A tyrosine on a helix near the C-terminus is the most distinctive residue of this site on the thioredoxin domain-containing protein from Lactobacillus. Nearby isoleucine and valine side chains form a hydrophobic patch with it, and aspartates lie on an adjoining strand and loop. The binder is an 89-residue helical minibinder. All structures here are predicted, and every outcome is computed from them rather than measured.

Target sequence: MKVIKKEEKTTLDNAILYFNDAGCSLCYTENQAVERLDSEFGNIIPIYKVDANENFDLAKKYQVYSAPSVVLIKNGNKVDQFSKHLDFDQMKIVFNYYFGGLKNDR

Starting binder sequence: GLSRRRRRRALARVFNFGRNLFRRNPALFELFREFFPSLARRYGFGEEDLEDFEDYEDEEEGEEERELWSAFGQFFEENRDAIDRIIAQ

This is the structural model for those sequences.
């Protein structure tokens, strides 16, 4: 799973951004779901873990006001956001909808 | 029974998740609506119960329902070509 470092200026094409907060007691469970998603689909699109406390500009850009949040970027644009916990099965459904067509290379 | 109420709640959560996810793609949501009754029948619910699912409010975090979410995932595999055409258009 990729980590966006502080002050990194990255043009994102297709990506999933998982925003976390180290002080969040429930984020451990969400981290495990995101790590499983990355293990299965990270070779198709990049999946980033973003510390919301260290990346205020990025959080503001995508209107992320709480952790955890999942932001979906397709063709350079935010196409969806979930400001709540999603388990692995729910994240897999979301991935299949927005990015499932990119699995042609098996 | 209790098992039936739990199944209804789980089906409603899955249905409404799909409804929200496909909110900007009516053709894809219609394909999903054609799929969903077969899943609901496996759990004892008919097409007529779909209106009851839409009336469900957001519920507290429910019990484990992995089989239903996995079956929703199969929707994409069973309908890959149609979904890809709809998304590309």
């Amino acid at each position: 799973m990729k980590v966006i470092k502080k002050e990194e200026k990255t043009t994102l094409d297709n990506a999933i951004l998982y925003f976390n907060d180290a002080g969040c007691s429930l984020c451990y469970t969400e981290n495990q779901a995101v790590e499983r998603l990355d293990s299965e689909f990270g070779n198709i699109i990049p999946i980033y873990k973003v510390d919301a406390n260290e990346n205020f500009d990025l959080a503001k850009k995508y209107q992320v006001y709480s952790a955890p949040s999942v932001v979906l970027i397709k063709n350079g644009n935010k196409v969806d956001q979930f400001s709540k916990h999603l388990d692995f099965d729910q994240m897999k459904i979301v991935f299949n909808y927005y990015f499932g067509g990119l699995k042609n290379d098996r | 029974g209790l098992s039936r109420r739990r199944r209804r709640r789980a089906l409603a959560r899955v249905f409404n998740f799909g409804r929200n996810l496909f909110r900007r793609n009516p053709a894809l949501f219609e394909l999903f609506r054609e799929f969903f009754p077969s899943l609901a029948r496996r759990y004892g619910f008919g097409e007529e119960d779909l209106e009851d699912f839409e009336d469900y409010e957001d519920e507290e975090e429910g019990e484990e329902e992995r089989e239903l979410w996995s079956a929703f995932g199969q929707f994409f595999e069973e309908n890959r070509d149609a979904i890809d055409r709809i998304i590309a258009q």

At the start, the target's tyrosine, Y97, is surrounded by binder L21, F22, L28, F76 and I87. Binder F17, W69 and F72 rest against target I93, while binder R23 pairs with target D80. Each trial mutates the parent sequence, meaning the best design so far, and is compared with it.

The first trial makes L28V, in the binder's second helix, and predicted affinity rises. Valine lies against target Y97, as leucine did, but new contacts appear elsewhere: binder L21 reaches target V94, binder N25 hydrogen-bonds to Y97, and binder R80 bonds to that tyrosine's backbone. The shorter side chain may let its neighbours settle closer. L28V is carried forward.

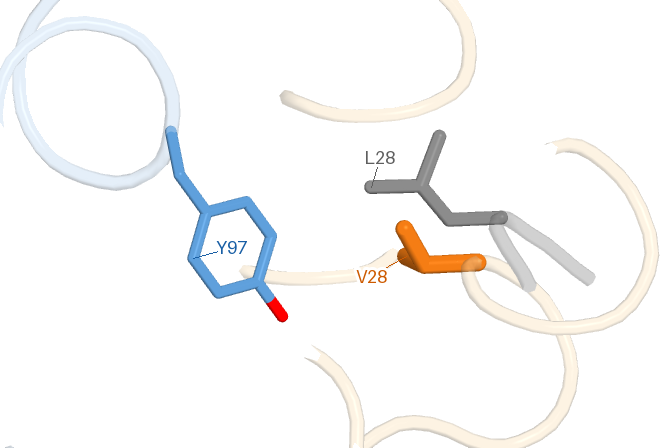
L28V beside target Y97, with the old side chain in gray, the new one in orange and the target in blue. These views use one predicted model apiece and draw its polar contacts as dashes; some don't hold up in repeat predictions, and the text doesn't count them.

With P37V/W69F/F76I, predicted affinity is essentially unchanged. Binder position 37 makes no lasting contact in either form. In the fourth helix, F69 keeps target Q90 and I93 but gives up D89, and I76 keeps target N96 but leaves I93 and Y97. Binder F17, L21 and V28 also lose some packing. The contacts do not explain why this costs so little, and the parent sequence stays as it was.

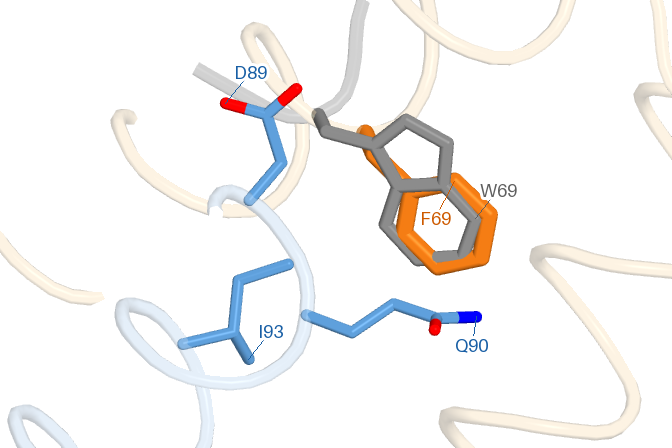
W69F with target D89, Q90 and I93.

N20R, in the first helix, leaves predicted affinity about level. The asparagine only grazed target F82, whereas arginine lies against it, forms a salt bridge with target D80 and hydrogen-bonds to the Q81 backbone. Binder L21 also gains target Y98, but binder R80 loses its bond to the Y97 backbone, which may offset these additions. The mutation is not kept.

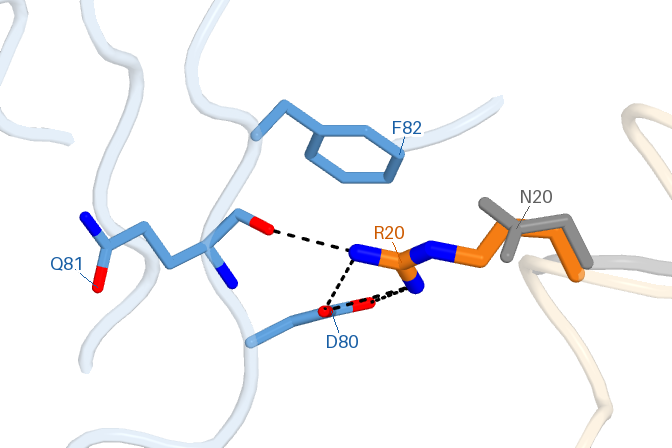
N20R with target D80, Q81 and F82.

The combination V28L/P37L/A82E brings a predicted loss. Binder positions 37 and 82 have no stable target contact before or after, and the restored leucine still meets target Y97. However, the contacts that binder L21, N25 and R80 acquired with valine disappear. This fits a reversal of the first trial, although the accompanying mutations could contribute.

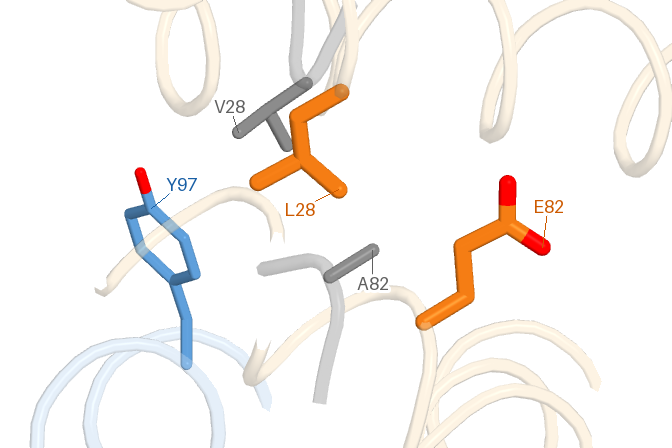
V28L and A82E, shown with target Y97.

Next comes N25H/G73N/F76I, which gives a predicted gain. In the loop after the first helix, histidine preserves the hydrogen bond to target Y97. In the fourth helix, where glycine made no steady contact, N73 rests on target I93 and hydrogen-bonds to N96. I76 retains only Y97 of the phenylalanine's partners. Binder R80 adds a bond to target N96, while binder L21 loses V94. Better polar pairing around N96 is a plausible cause, but no mutation is isolated. All three enter the parent sequence.

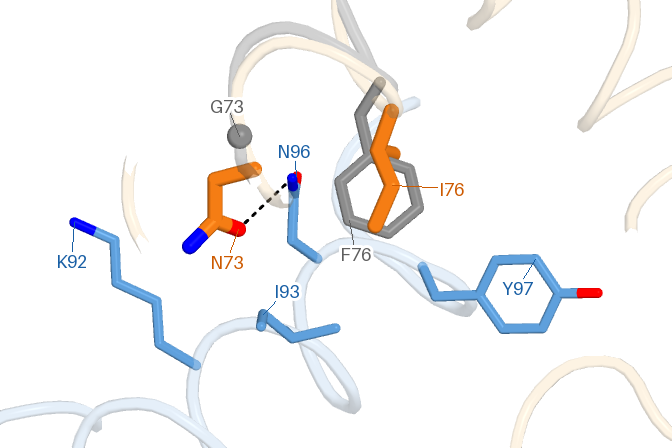
F76I and G73N with target K92, I93, N96 and Y97.

Under R13M, predicted affinity falls sharply. This first-helix arginine formed a salt bridge with target D87, which the uncharged methionine cannot reproduce. The variant has no reliably modelled binding position, so its contacts are unknown, but the missing charge is a likely cause.

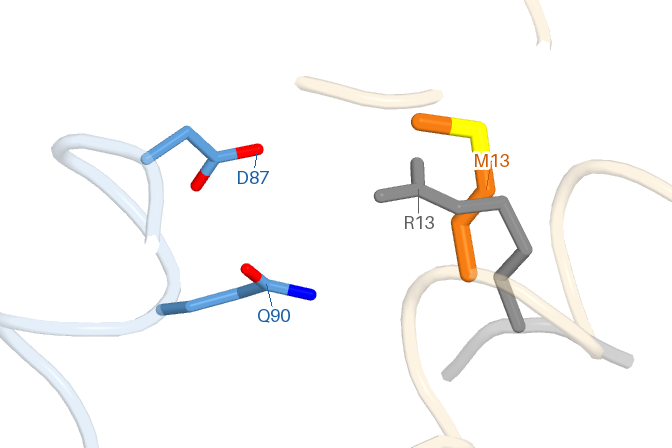
R13M overlaid on the parent's pose, near target D87 and Q90.

F72E/E77D/R80P, all in the fourth helix, produces a large predicted loss. In the parent, F72 covers target I93, E77 only brushes N96, and R80 hydrogen-bonds to target N96 and Y97 while lying across G100 and G101. The variant cannot be placed with confidence. A charge against I93 and a helix-disrupting proline in place of the arginine could each be responsible.

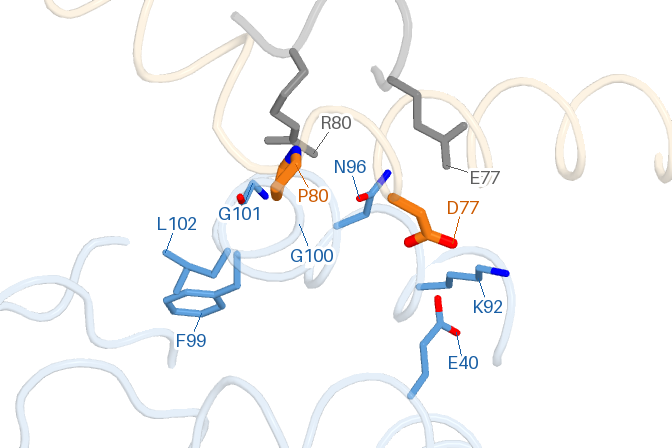
R80P and E77D overlaid on the parent's pose, with target residues including N96, G100 and G101.

N20R is now tried in the updated parent sequence, and predicted affinity holds steady. Arginine again replaces a glancing contact with packing on target F82, a salt bridge to D80 and a bond to the Q81 backbone. This time nothing is lost elsewhere, so the contacts do not explain the lack of benefit. Desolvating and ordering a flexible arginine may cost about as much as it returns. N20 stays.

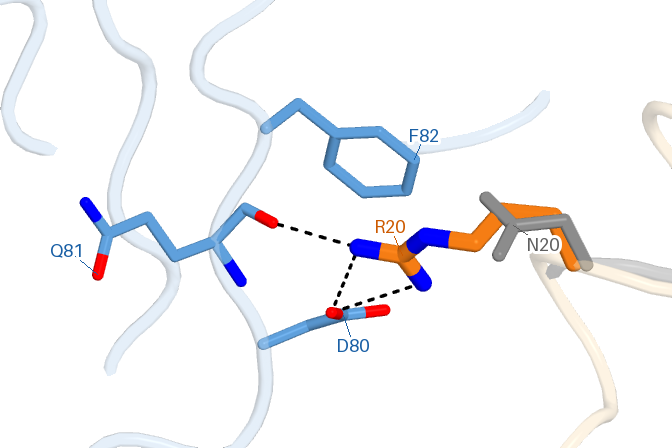
N20R beside target D80, Q81 and F82.

After F17S/W69E/N73L, predicted affinity falls steeply. Binder F17 and W69 had covered the target helix around Q90 and I93, and N73 had bonded to N96. No dependable complex emerges. Serine removes hydrophobic bulk, glutamate may repel target D89, and a leucine side chain cannot hydrogen-bond, but these effects cannot be separated.

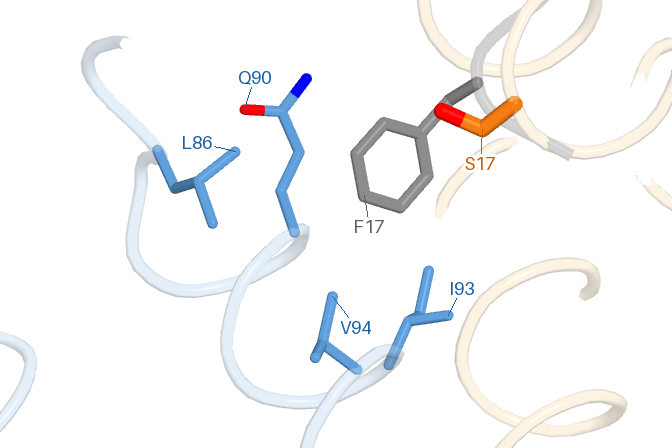
F17S overlaid on the parent's pose, with target L86, Q90, I93 and V94.

The trial L21R/F72H/R80Y gives a large predicted loss. Binder L21 and F72 had supplied nonpolar surfaces to target Y97 and I93, and R80 had bonded to the backbone at the end of that helix. The new arrangement is uncertain. More polar side chains may suit the patch poorly, and tyrosine is unlikely to reproduce the arginine's hydrogen bonds.

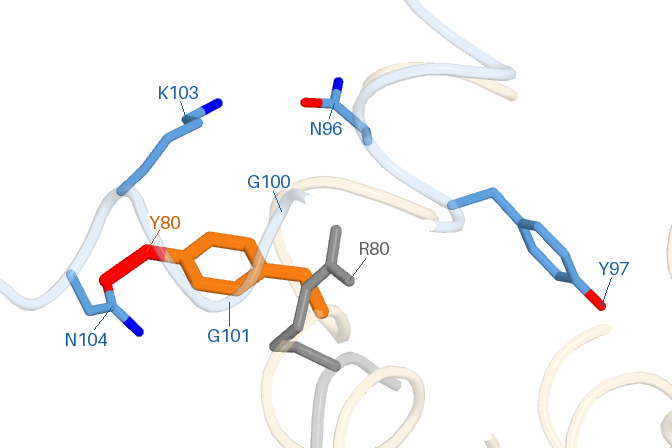
R80Y with target residues including N96, Y97, G100 and G101.

V28I makes no appreciable difference to predicted affinity. Isoleucine meets target Y97 as valine does, suggesting that either β-branched side chain fits here. The parent sequence keeps valine.

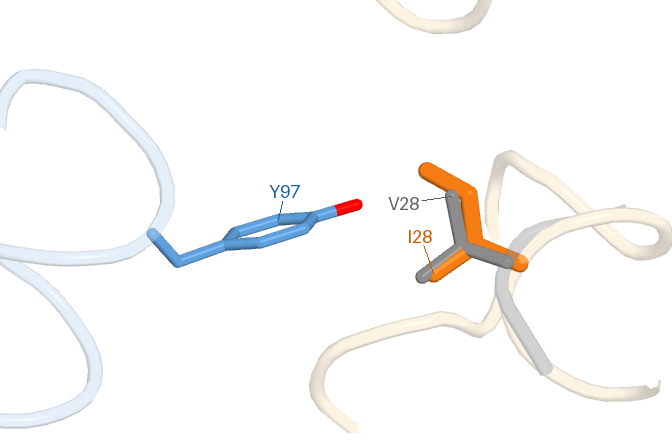
V28I beside target Y97.

With D52E, in the third helix, predicted affinity stays much the same. Neither residue has a steady target contact and the charge is conserved, which probably accounts for the result. D52 is retained.

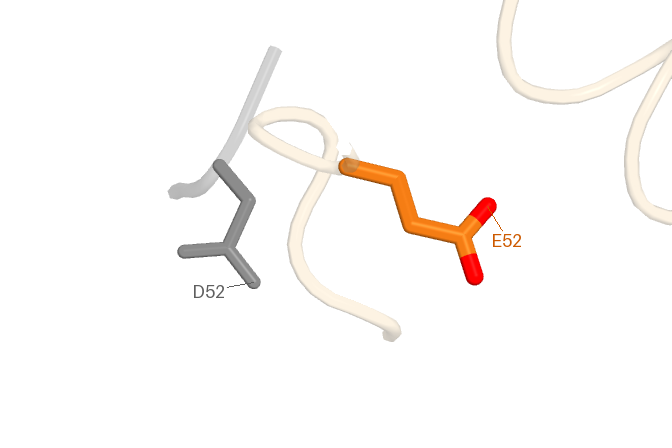
D52E, with the old binder overlaid on the new pose and no target residue near enough to draw.

L21H/R24Q/R66K sends predicted affinity down markedly. Binder position 21 shifts from target Y97 to V94. The loop residue R24 had bonded to the target's V79 backbone and paired with D80, whereas glutamine merely skims V79 and Y98. Position 66 hardly meets target D89 in either form. Salt bridges from binder R23 to target D80 and binder D58 to target K84 also vanish, so weakened charge pairing may add to the altered packing.

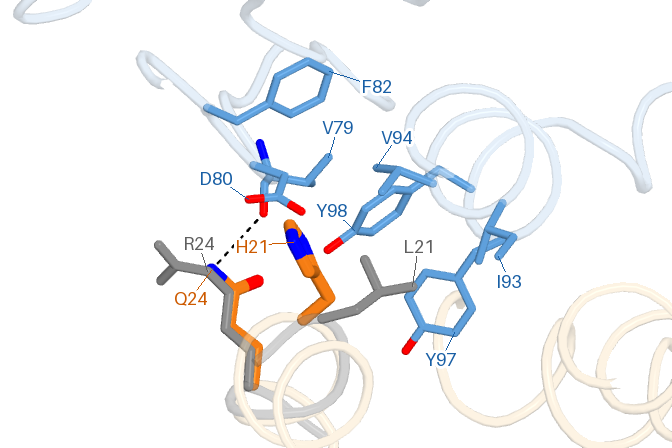
L21H and R24Q with target residues including V79, D80, V94 and Y97.

N73M alone causes a large predicted loss. Asparagine both touched target I93 and hydrogen-bonded to N96. Methionine is longer and lacks the amide, so crowding or the missing bond may be at fault, though the modelled complex is too uncertain to tell.

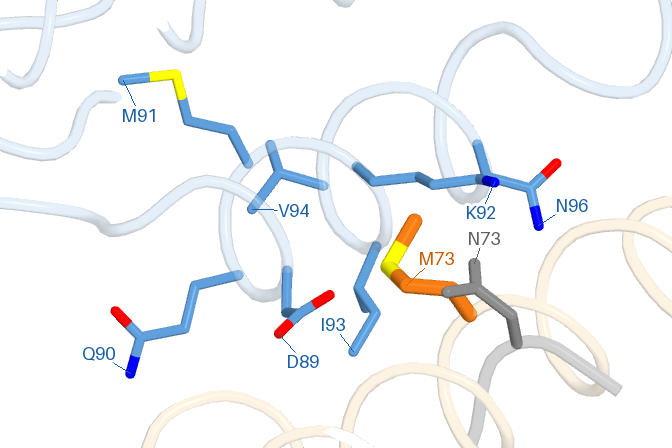
N73M overlaid on the parent's pose, with target residues including K92, I93 and N96.

For R13Y, predicted affinity falls far below the parent's. No trustworthy binding position is found. Tyrosine can donate a hydrogen bond but, like methionine, offers target D87 no positive charge, which strengthens the inference that the salt bridge matters.

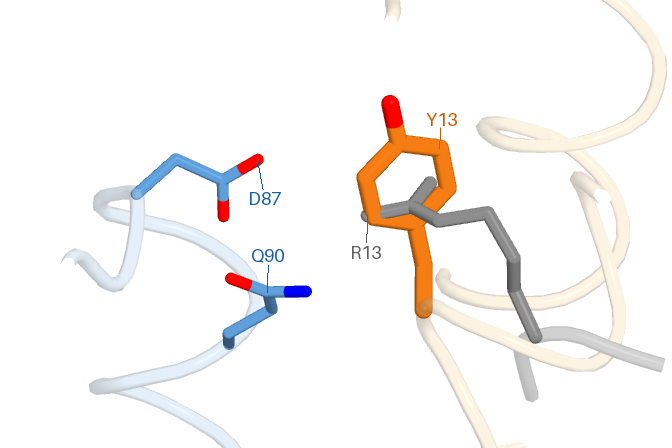
R13Y with target D87 and Q90.

F22W/D58E/E77Y results in a heavy predicted loss. Tryptophan keeps the packing on target Y97 and adds a hydrogen bond, and binder F17 gains target F82. Yet binder H25 and V28 lose Y97, and R80 loses a bond to N96. In the binder's loop, E58 gives up the salt bridge to target K84 and only grazes Q90, while Y77 loses a marginal contact with N96. The larger ring may displace its neighbours, but the broken salt bridge is also a candidate.

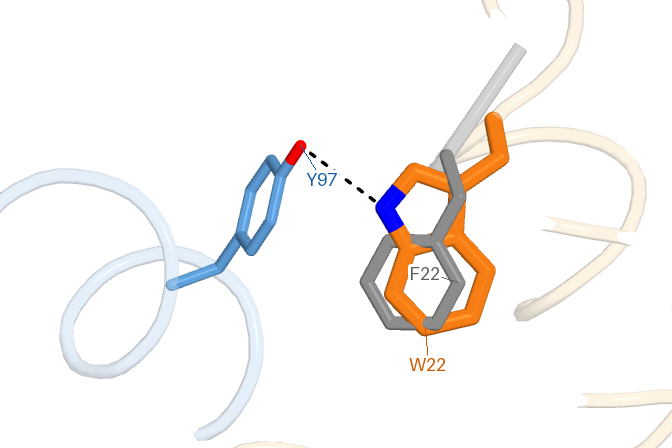
F22W beside target Y97.

With N73H, predicted affinity drops sharply. The asparagine's contacts with target I93 and N96 give way to a complex that cannot be modelled reliably. Histidine can hydrogen-bond, so this result and that of methionine together suggest a need for asparagine's size and geometry, beyond polarity alone.

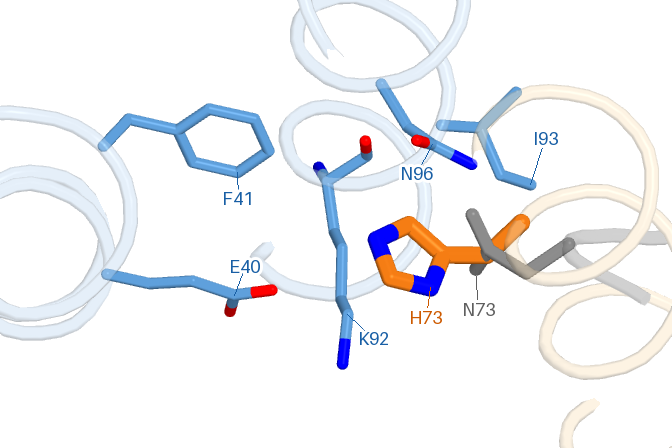
N73H overlaid on the parent's pose, with target residues including K92, I93 and N96.

R13Y/F22Q/V28I yields a large predicted loss. In the parent, R13 pairs with target D87, and F22 and V28 flank Y97; the variant's contacts are unresolved. R13Y alone was already very costly and V28I was neutral, so the effect of F22Q cannot be judged.

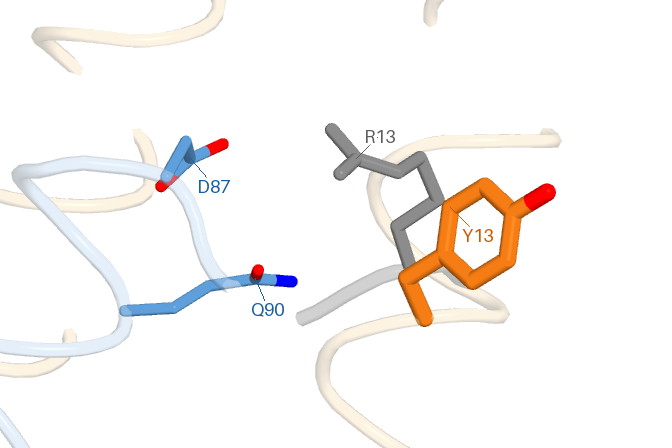
R13Y overlaid on the parent's pose, near target D87 and Q90.

Under F17L/R66P/F72Y, predicted affinity falls a long way. Binder F17 had covered target Q90, I93 and V94, F72 had met I93, and R66 had scarcely reached D89. With no credible complex to inspect, reduced packing, a hydroxyl beside I93 and a proline in the fourth helix all remain possible causes.

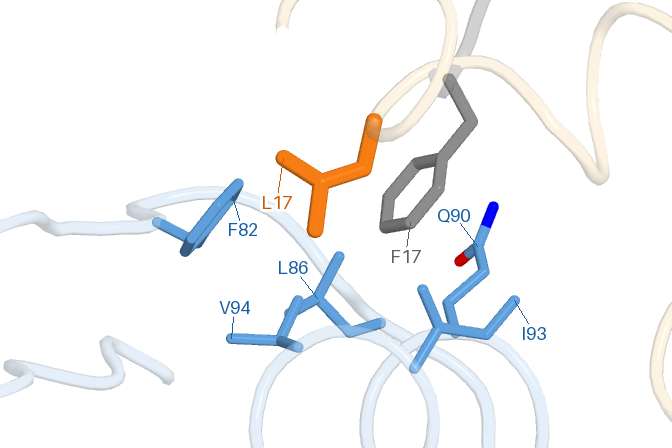
F17L overlaid on the parent's pose, with target F82, L86, Q90, I93 and V94.

The best design overall carries N25H/L28V/G73N/F76I. It shows a large predicted gain over the start, and its interface is modelled with confidence.

Final binder sequence: GLSRRRRRRALARVFNFGRNLFRRHPAVFELFREFFPSLARRYGFGEEDLEDFEDYEDEEEGEEERELWSAFNQFIEENRDAIDRIIAQ

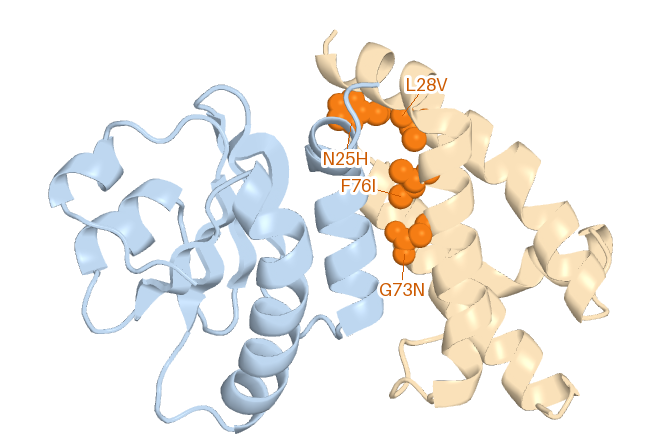
The whole final complex, with the target in pale blue, the binder in pale orange and side chains that differ from the start as orange spheres.

The predictions favor a binder that covers target I93 and Y97 with hydrophobic side chains and places well-fitted polar groups around them. Binder F17, W69 and F72 cover I93. L21, F22, I76, I83, I87 and a β-branched residue at position 28 enclose Y97, with H25 supplying a hydrogen bond. The clearest single-mutation evidence supports arginine at binder position 13, opposite target D87, and the compact amide of asparagine at 73, opposite I93 and N96. Combined mutations suggest, less firmly, keeping binder R80 at the end of the target helix, R23 and R24 beside target D80, and D58 beside target K84. The predictions disfavor removing the charge at 13 or enlarging the side chain at 73, and probably also placing charges in the hydrophobic patch or prolines in the fourth helix. Extra contacts, such as those of arginine at position 20, do not by themselves raise predicted affinity.